# Side-chain changes in a nanobody directed at nitrogen utilization protein B

A helical protein surface that mixes aromatic rings with long, charged side chains poses a problem of balance. A binder must cover nonpolar area without stranding the polar groups beside it, and must do so from loops that each substitution can reshape. Here the target is nitrogen utilization protein B from Candidatus Pelagibacteraceae, and the binder is a nanobody (VHH). All structures and binding effects described are inferred by computation, not observed in experiments.

Target sequence: MKSRTRTKLVQKIYEKTKNPDGVIDFGKDPYIRHIKKVFKGYFEQEEQLNEILSKSLSNEIKQKNLDSLLNIILKTSIYELKFCEKIPFKVVINQYLDVTAQFYGNDQKRLVNGVLDNVAKSINLSN

Starting nanobody: QVQLVESGGGLVQAGDSLRLSCAASGRTDRIFVMGWFRQAPGKERERVASIFWSDDYTDYADSVKGRFTISRDNAKRTLYLQMNTLKPEDTAVYYCAALDYDADWYWGQGTQVTVSS

The two are predicted to dock like this:
Amino acid sequence: MKSRTRTKLVQKIYEKTKNPDGVIDFGKDPYIRHIKKVFKGYFEQEEQLNEILSKSLSNEIKQKNLDSLLNIILKTSIYELKFCEKIPFKVVINQYLDVTAQFYGNDQKRLVNGVLDNVAKSINLSN
Amino acid sequence: QVQLVESGGGLVQAGDSLRLSCAASGRTDRIFVMGWFRQAPGKERERVASIFWSDDYTDYADSVKGRFTISRDNAKRTLYLQMNTLKPEDTAVYYCAALDYDADWYWGQGTQVTVSS
Repeated sequence: MKSRTRTKLVQKIYEKTKNPDGVIDFGKDPYIRHIKKVFKGYFEQEEQLNEILSKSLSNEIKQKNLDSLLNIILKTSIYELKFCEKIPFKVVINQYLDVTAQFYGNDQKRLVNGVLDNVAKSINLSN
Repeated sequence: QVQLVESGGGLVQAGDSLRLSCAASGRTDRIFVMGWFRQAPGKERERVASIFWSDDYTDYADSVKGRFTISRDNAKRTLYLQMNTLKPEDTAVYYCAALDYDADWYWGQGTQVTVSS
């Protein structure tokens, strides 16, 4: 699964968030089932994703102050780490760093890397 | 289905300003983000600035913060890059790029910016 698929996924979540009543056209993708699964799961689990993200941020960073797409990238990647157990954590992290790099500079990439590393460690310790 | 045409490049002296323009045509109703990228000889292409089409949120590479300003004019379907206080290290081919909501990138042909010392 390539970073383009995950770029499309976060774009569709962004589109839905900006227009909740709109119909989402997922188009065609070899991994369309994964896109739809994560899209649905994101909104079903959003309260838990918000809690995990908030706990994973440093004291200086408030979730409400993050740019909206960056917030979505973080929550979508946390969803995949937690609920997509067949995908290695390193693959998820690297793919979402690639997605982040399309839109943001090094500070945001370091934030994404740090948050996802912390979440992955937390999941491993609970297992 | 999106065509992008850059203009405004040229040869200038260090400290000068330039304004790049990018005219967008075709299917522009599904643009997610637009931006400027640049590639100097022997280096990888790098993102310079981006602007989100829905809310005008902007992001800049550290090397251009405070000197460059990205903006747009929706009525003219035009993206701009105001480049102030130009340095020789800003010398590159500058590309206009657009990403649509289907994760498809569209690129212009590029415009050369050369900054002499």

Residues are numbered sequentially along each chain, without an antibody numbering scheme. Each variant is built on the running best, initially the starting nanobody, and compared with it.

## CDR3 beside target E15

The first change is Y101→W. The binder's Y101 rests against target E15, and its backbone donates or accepts a hydrogen bond with target K12. In silico, the variant's affinity declines sharply relative to the running best. The tryptophan contacts target Q11, Y14 and E15, but the backbone bond to K12 is absent. The larger ring probably sits differently from tyrosine, and touching more residues does not ensure a better fit.

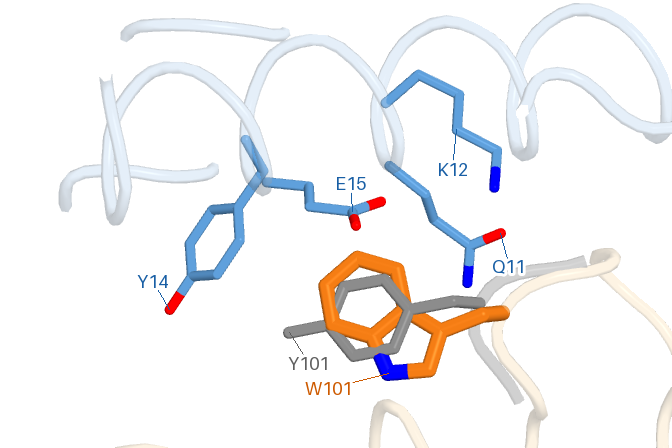
Y101→W beside target Q11, K12, Y14 and E15, with the old side chain in gray, the new one in orange and target residues in blue. Each close-up shows one of several predicted models, with close polar atoms joined by dashes; only those that persist from model to model count as bonds in the text.

Y101→Q replaces the same tyrosine, and its ring contact with target E15, with a flexible amide. The change is predicted to weaken binding. Glutamine only grazes target K8, Q11, K12 and E15. Elsewhere, binder D55 gains a hydrogen bond to target Y14, while binder A103 loses its backbone bond to target R4. A slender polar chain likely cannot supply the flat packing surface of a ring.

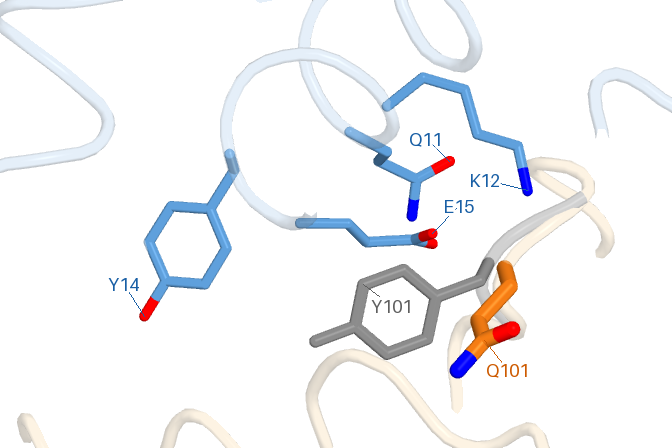
Y101→Q, shown with target Q11, K12, Y14 and E15.

## CDR2 and target Y14, L69 and Y104

S54→K alters a binder serine that hydrogen-bonds to target Y14. In the calculations, it appears to compromise binding. The lysine finds no stable partner on the target, so a contact is given up with nothing in return. Its positive charge may also be poorly suited to a spot near target K18.

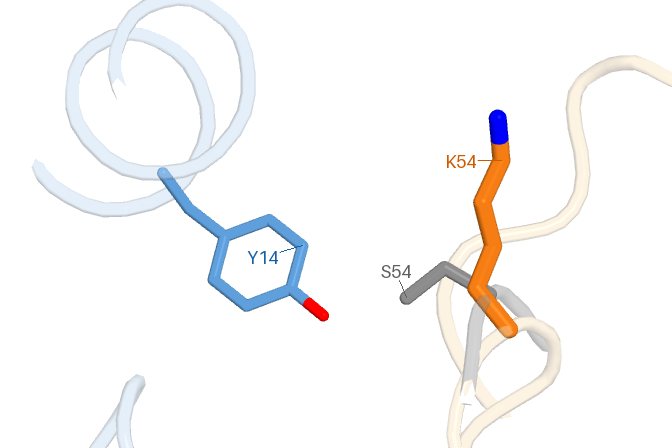
S54→K, shown with target Y14.

D59→P changes a binder aspartate that lies against target Y104 and hydrogen-bonds to the backbone of target G105. It renders the binder much less potent in predicted binding. Proline makes no lasting target contact, and the nanobody shifts its pose. Binder F52 moves from target F103 to Y14, while binder R47 loses target Y104 and binder S54 loses its bond to Y14. Proline restricts the backbone and lacks an amide hydrogen, so local distortion may matter more than the missing aspartate.

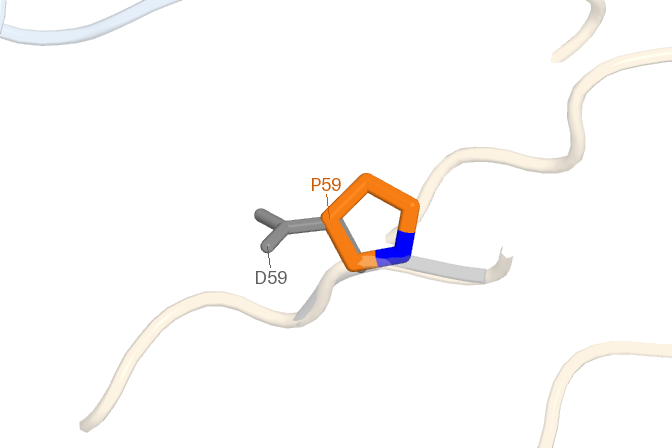
D59→P, with the previous binder superimposed on the variant's pose and no target residue near enough to be drawn.

F52→Y adds a hydroxyl to a binder ring that packs against target L69 and F103. Against the running best, it likely loses on computed binding. The tyrosine keeps L69 but exchanges F103 for target Y14. The hydrogen bond from binder S54 to Y14 disappears, as does the packing of binder D59 on target Y104. The longer, more polar side chain seems to unsettle its neighbors in this largely nonpolar space.

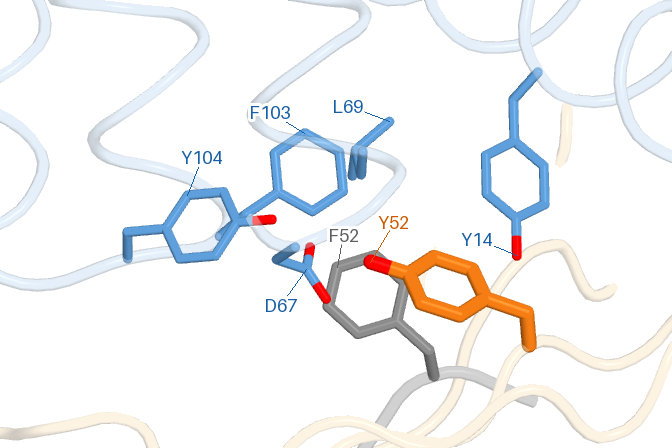
F52→Y among target Y14, D67, L69, F103 and Y104.

## CDR1 between target Q11 and F103

F32→V shortens a binder side chain that spans target Q11, Y14, L69 and F103. Modelled affinity falls far below that of the running best. Valine reaches only Q11, and binder Y101 loses its backbone bond to target K12. New packing by binder F52 on target Y104 and by binder Y101 on Q11 does not compensate. Nonpolar character alone is apparently insufficient here, since bridging these target residues takes a large side chain.

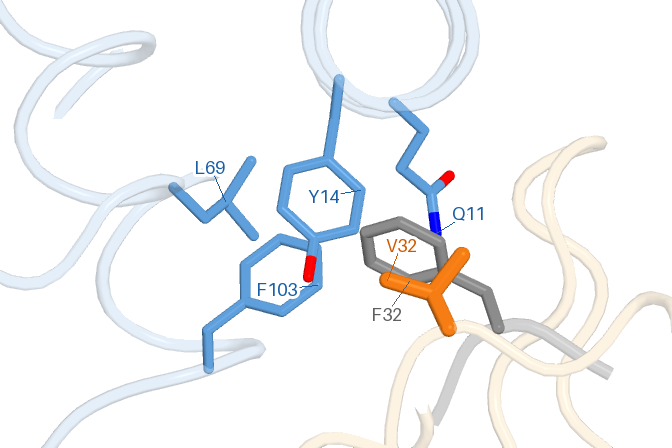
F32→V, shown with target Q11, Y14, L69 and F103.

## CDR3 at target R4

D104→L replaces the binder aspartate that forms a salt bridge with target R4. The change weakens predicted binding. Leucine still lies against the arginine but cannot pair with its charge, which suggests that the ionic interaction is worth more than nonpolar contact at this position.

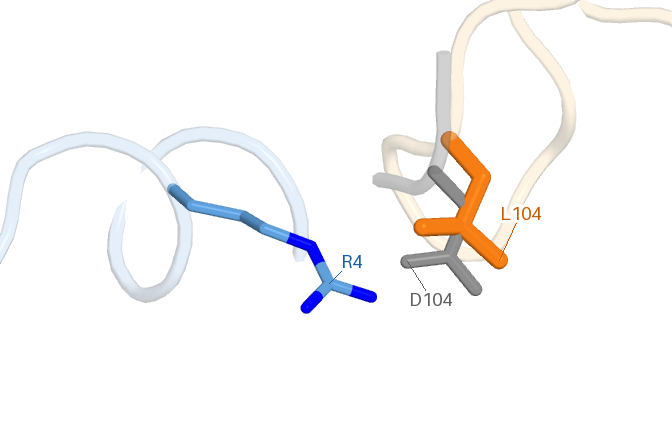
D104→L beside target R4.

## CDR2 over target L69

F52→I puts a branched aliphatic side chain in place of the binder ring that touches target L69 and F103. By the calculations, it appears to boost binding, and the variant becomes the running best. Isoleucine retains L69 and gives up F103, so the contacts alone do not explain the gain. Taken with the tyrosine result, it suggests that a compact nonpolar residue fits this space more comfortably than an aromatic one.

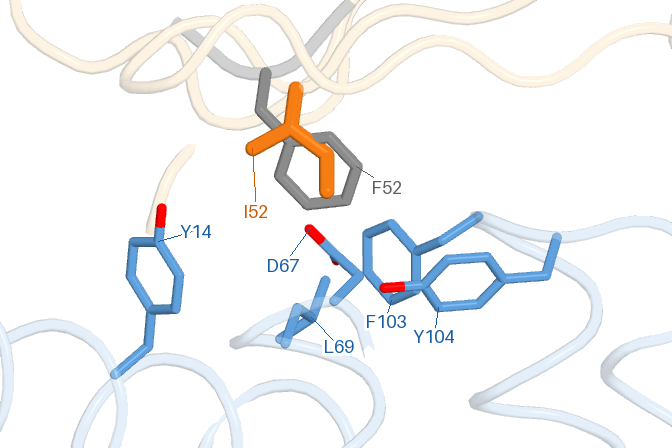
F52→I among target Y14, D67, L69, F103 and Y104.

## CDR3 along the target's N-terminal helix

A103→G, made on the design carrying I52, removes a binder methyl group. The alanine nestles against target T7, and its backbone hydrogen-bonds to target R4 and Q11. The change renders the binder less potent at binding in the model. Glycine merely brushes R4 and Q11. Binder L99 gains contact with Q11, but binder D102 loses its backbone bond to R4 and binder W105 its bond to target Q102. Because glycine has the same backbone bonding groups as alanine, the likely cause is a looser loop that no longer holds them in place.

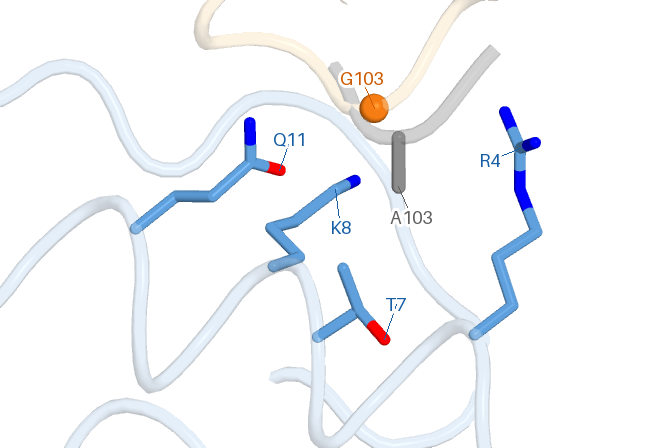
A103→G, shown with target R4, T7, K8 and Q11.

Y101→E introduces an acid where the binder's tyrosine leans on target E15. It likely loses to the running best on predicted binding. The glutamate forms a backbone bond to target K12, but its charge lies close to that of E15, and the salt bridge from binder R30 to E15 is lost. Repulsion between the acids probably adds to the cost of removing the ring.

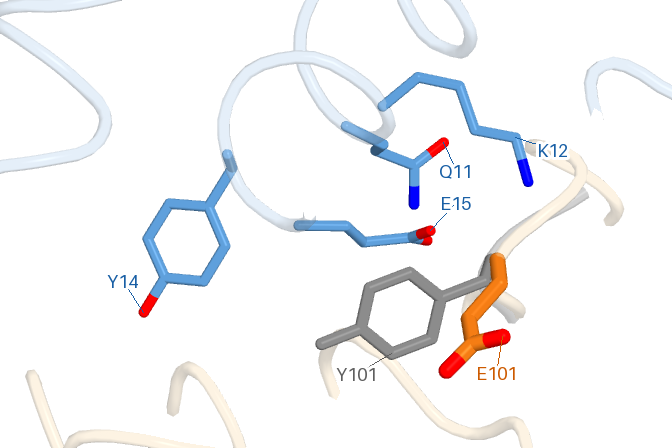
Y101→E beside target Q11, K12, Y14 and E15.

## CDR1 and the target's aromatic patch

F32→S substitutes a small polar residue for the binder ring that contacts target Q11, Y14, L69 and F103. In silico, affinity drops steeply relative to the running best. Serine hydrogen-bonds to Q11 but leaves the other residues untouched. Although binder Y57 gains a bond to target Q108, binder R47 lets go of target Y104 and binder A103 loses its backbone bond to Q11. As with valine, the missing ring probably leaves a gap that peripheral contacts cannot offset.

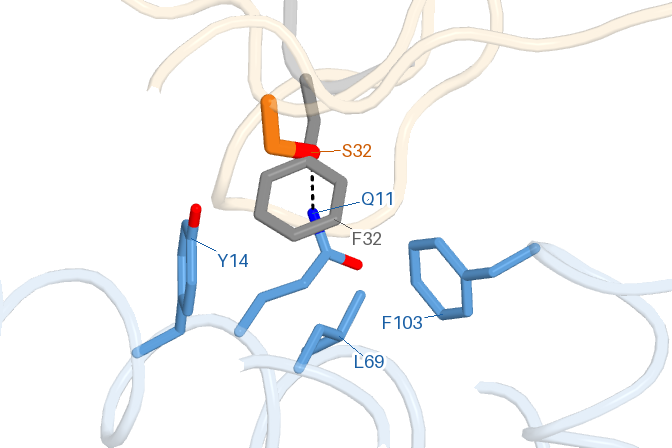
F32→S, shown with target Q11, Y14, L69 and F103.

V33→M lengthens the adjacent binder residue, which packs against target F103. The change is predicted to strengthen binding and joins I52 in the running best. Methionine contacts the same F103, while hydrogen bonds from binder D59 to the target G105 backbone and from binder W105 to target Q102 are lost. No new partner accounts for the gain, though a flexible, sulfur-containing chain may settle against the ring more closely than valine can.

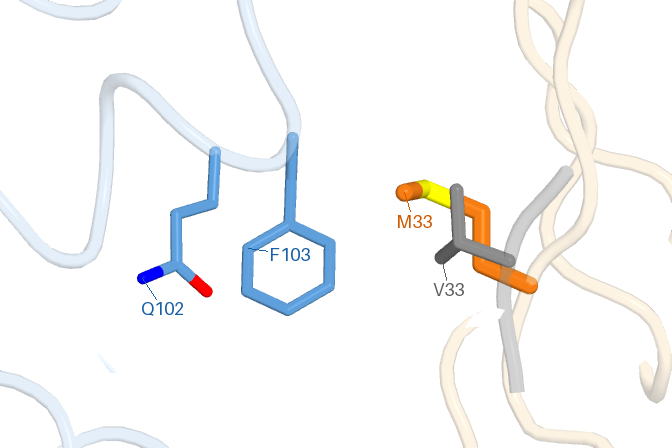
V33→M, shown with target Q102 and F103.

## CDR3 between target Q11 and E15

Y101→F removes only the hydroxyl from the binder's tyrosine, which in this background contacts target Q11 and E15. In the calculations, it appears to compromise binding. Phenylalanine keeps E15 and makes the backbone bond to target K12, but no longer packs on Q11. Binder D59 regains its bond to target G105. The hydroxyl has no identified target partner, so its role is uncertain; it may help orient the ring or suit these polar surroundings.

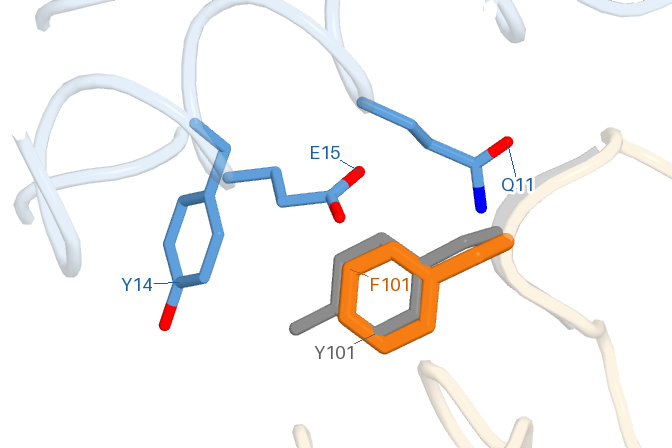
Y101→F beside target Q11, Y14 and E15.

Y101→W is next tested alongside I52 and M33, again replacing the tyrosine that lies on target Q11 and E15. It renders the binder less potent in computed binding. Tryptophan adds target Y14, and the bonds from binder D59 to target G105 and binder W105 to target Q102 return. However, binder R30 loses its salt bridge to E15. Results in both backgrounds suggest that the extra bulk disturbs nearby polar interactions.

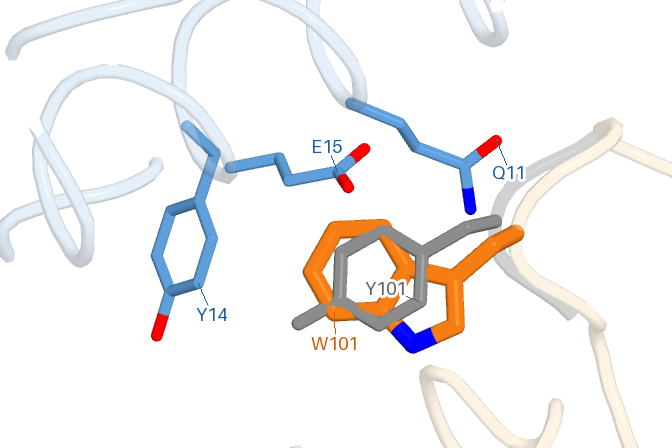
Y101→W in the I52/M33 background, shown with target Q11, Y14 and E15.

## CDR2 at target Y14

S54→L replaces the binder serine that both touches and hydrogen-bonds to target Y14. Against the running best, it likely wins on predicted binding, and it is retained. Leucine packs against Y14 and target K18, while neighboring binder D55 gains packing on Y14 and a salt bridge to K18. Unlike lysine, leucine seems to repay the lost hydrogen bond by covering the aromatic ring and the hydrocarbon stem of K18 without adding charge.

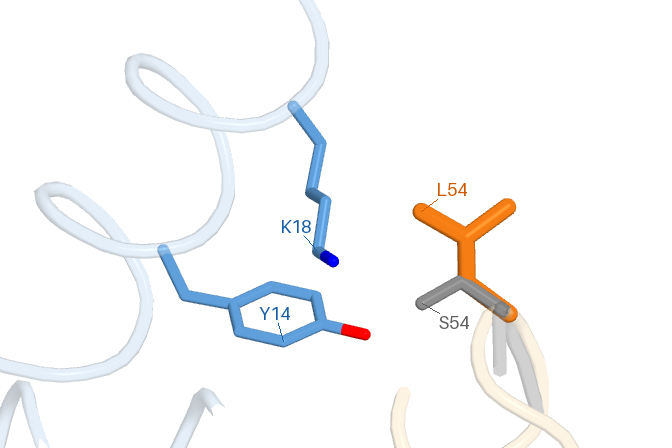
S54→L beside target Y14 and K18.

## The resulting complex

The best design overall is V33→M/F52→I/S54→L. Its predicted binding is far better than that of the starting nanobody, and its interface is modelled with confidence.

Final nanobody: QVQLVESGGGLVQAGDSLRLSCAASGRTDRIFMMGWFRQAPGKERERVASIIWLDDYTDYADSVKGRFTISRDNAKRTLYLQMNTLKPEDTAVYYCAALDYDADWYWGQGTQVTVSS

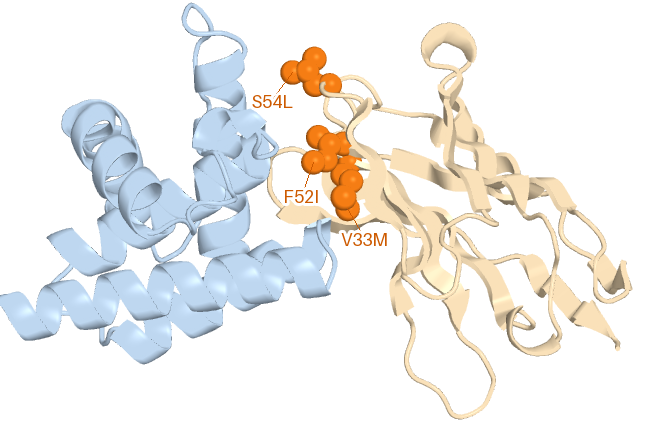
The whole final complex, with the target in pale blue, the binder in pale orange and side chains that differ from the start as orange spheres.

## What the target asks of a binder

The predictions favor nonpolar coverage of target Y14, L69 and F103, with a particular shape at each binder position. These are a large phenylalanine at 32, a flexible methionine at 33, a compact isoleucine at 52 and a leucine at 54, which also reaches target K18.

Along the target's N-terminal helix, they favor the original CDR3: tyrosine at 101 against E15, alanine at 103 holding the backbone near R4 and Q11, and aspartate at 104 paired with R4. Salt bridges from binder R30, D55 and D102 to target E15, K18 and K12, respectively, complete the modelled interface, although those binder positions are untested.

The predictions argue against small residues at binder position 32, tyrosine at 52, lysine at 54, proline at 59, glycine at 103 and leucine at 104. At 101, tryptophan, phenylalanine, glutamine and glutamate all fall short of tyrosine. Across these variants, side-chain fit and charge pairing appear to be better guides to predicted binding than the number of contacts.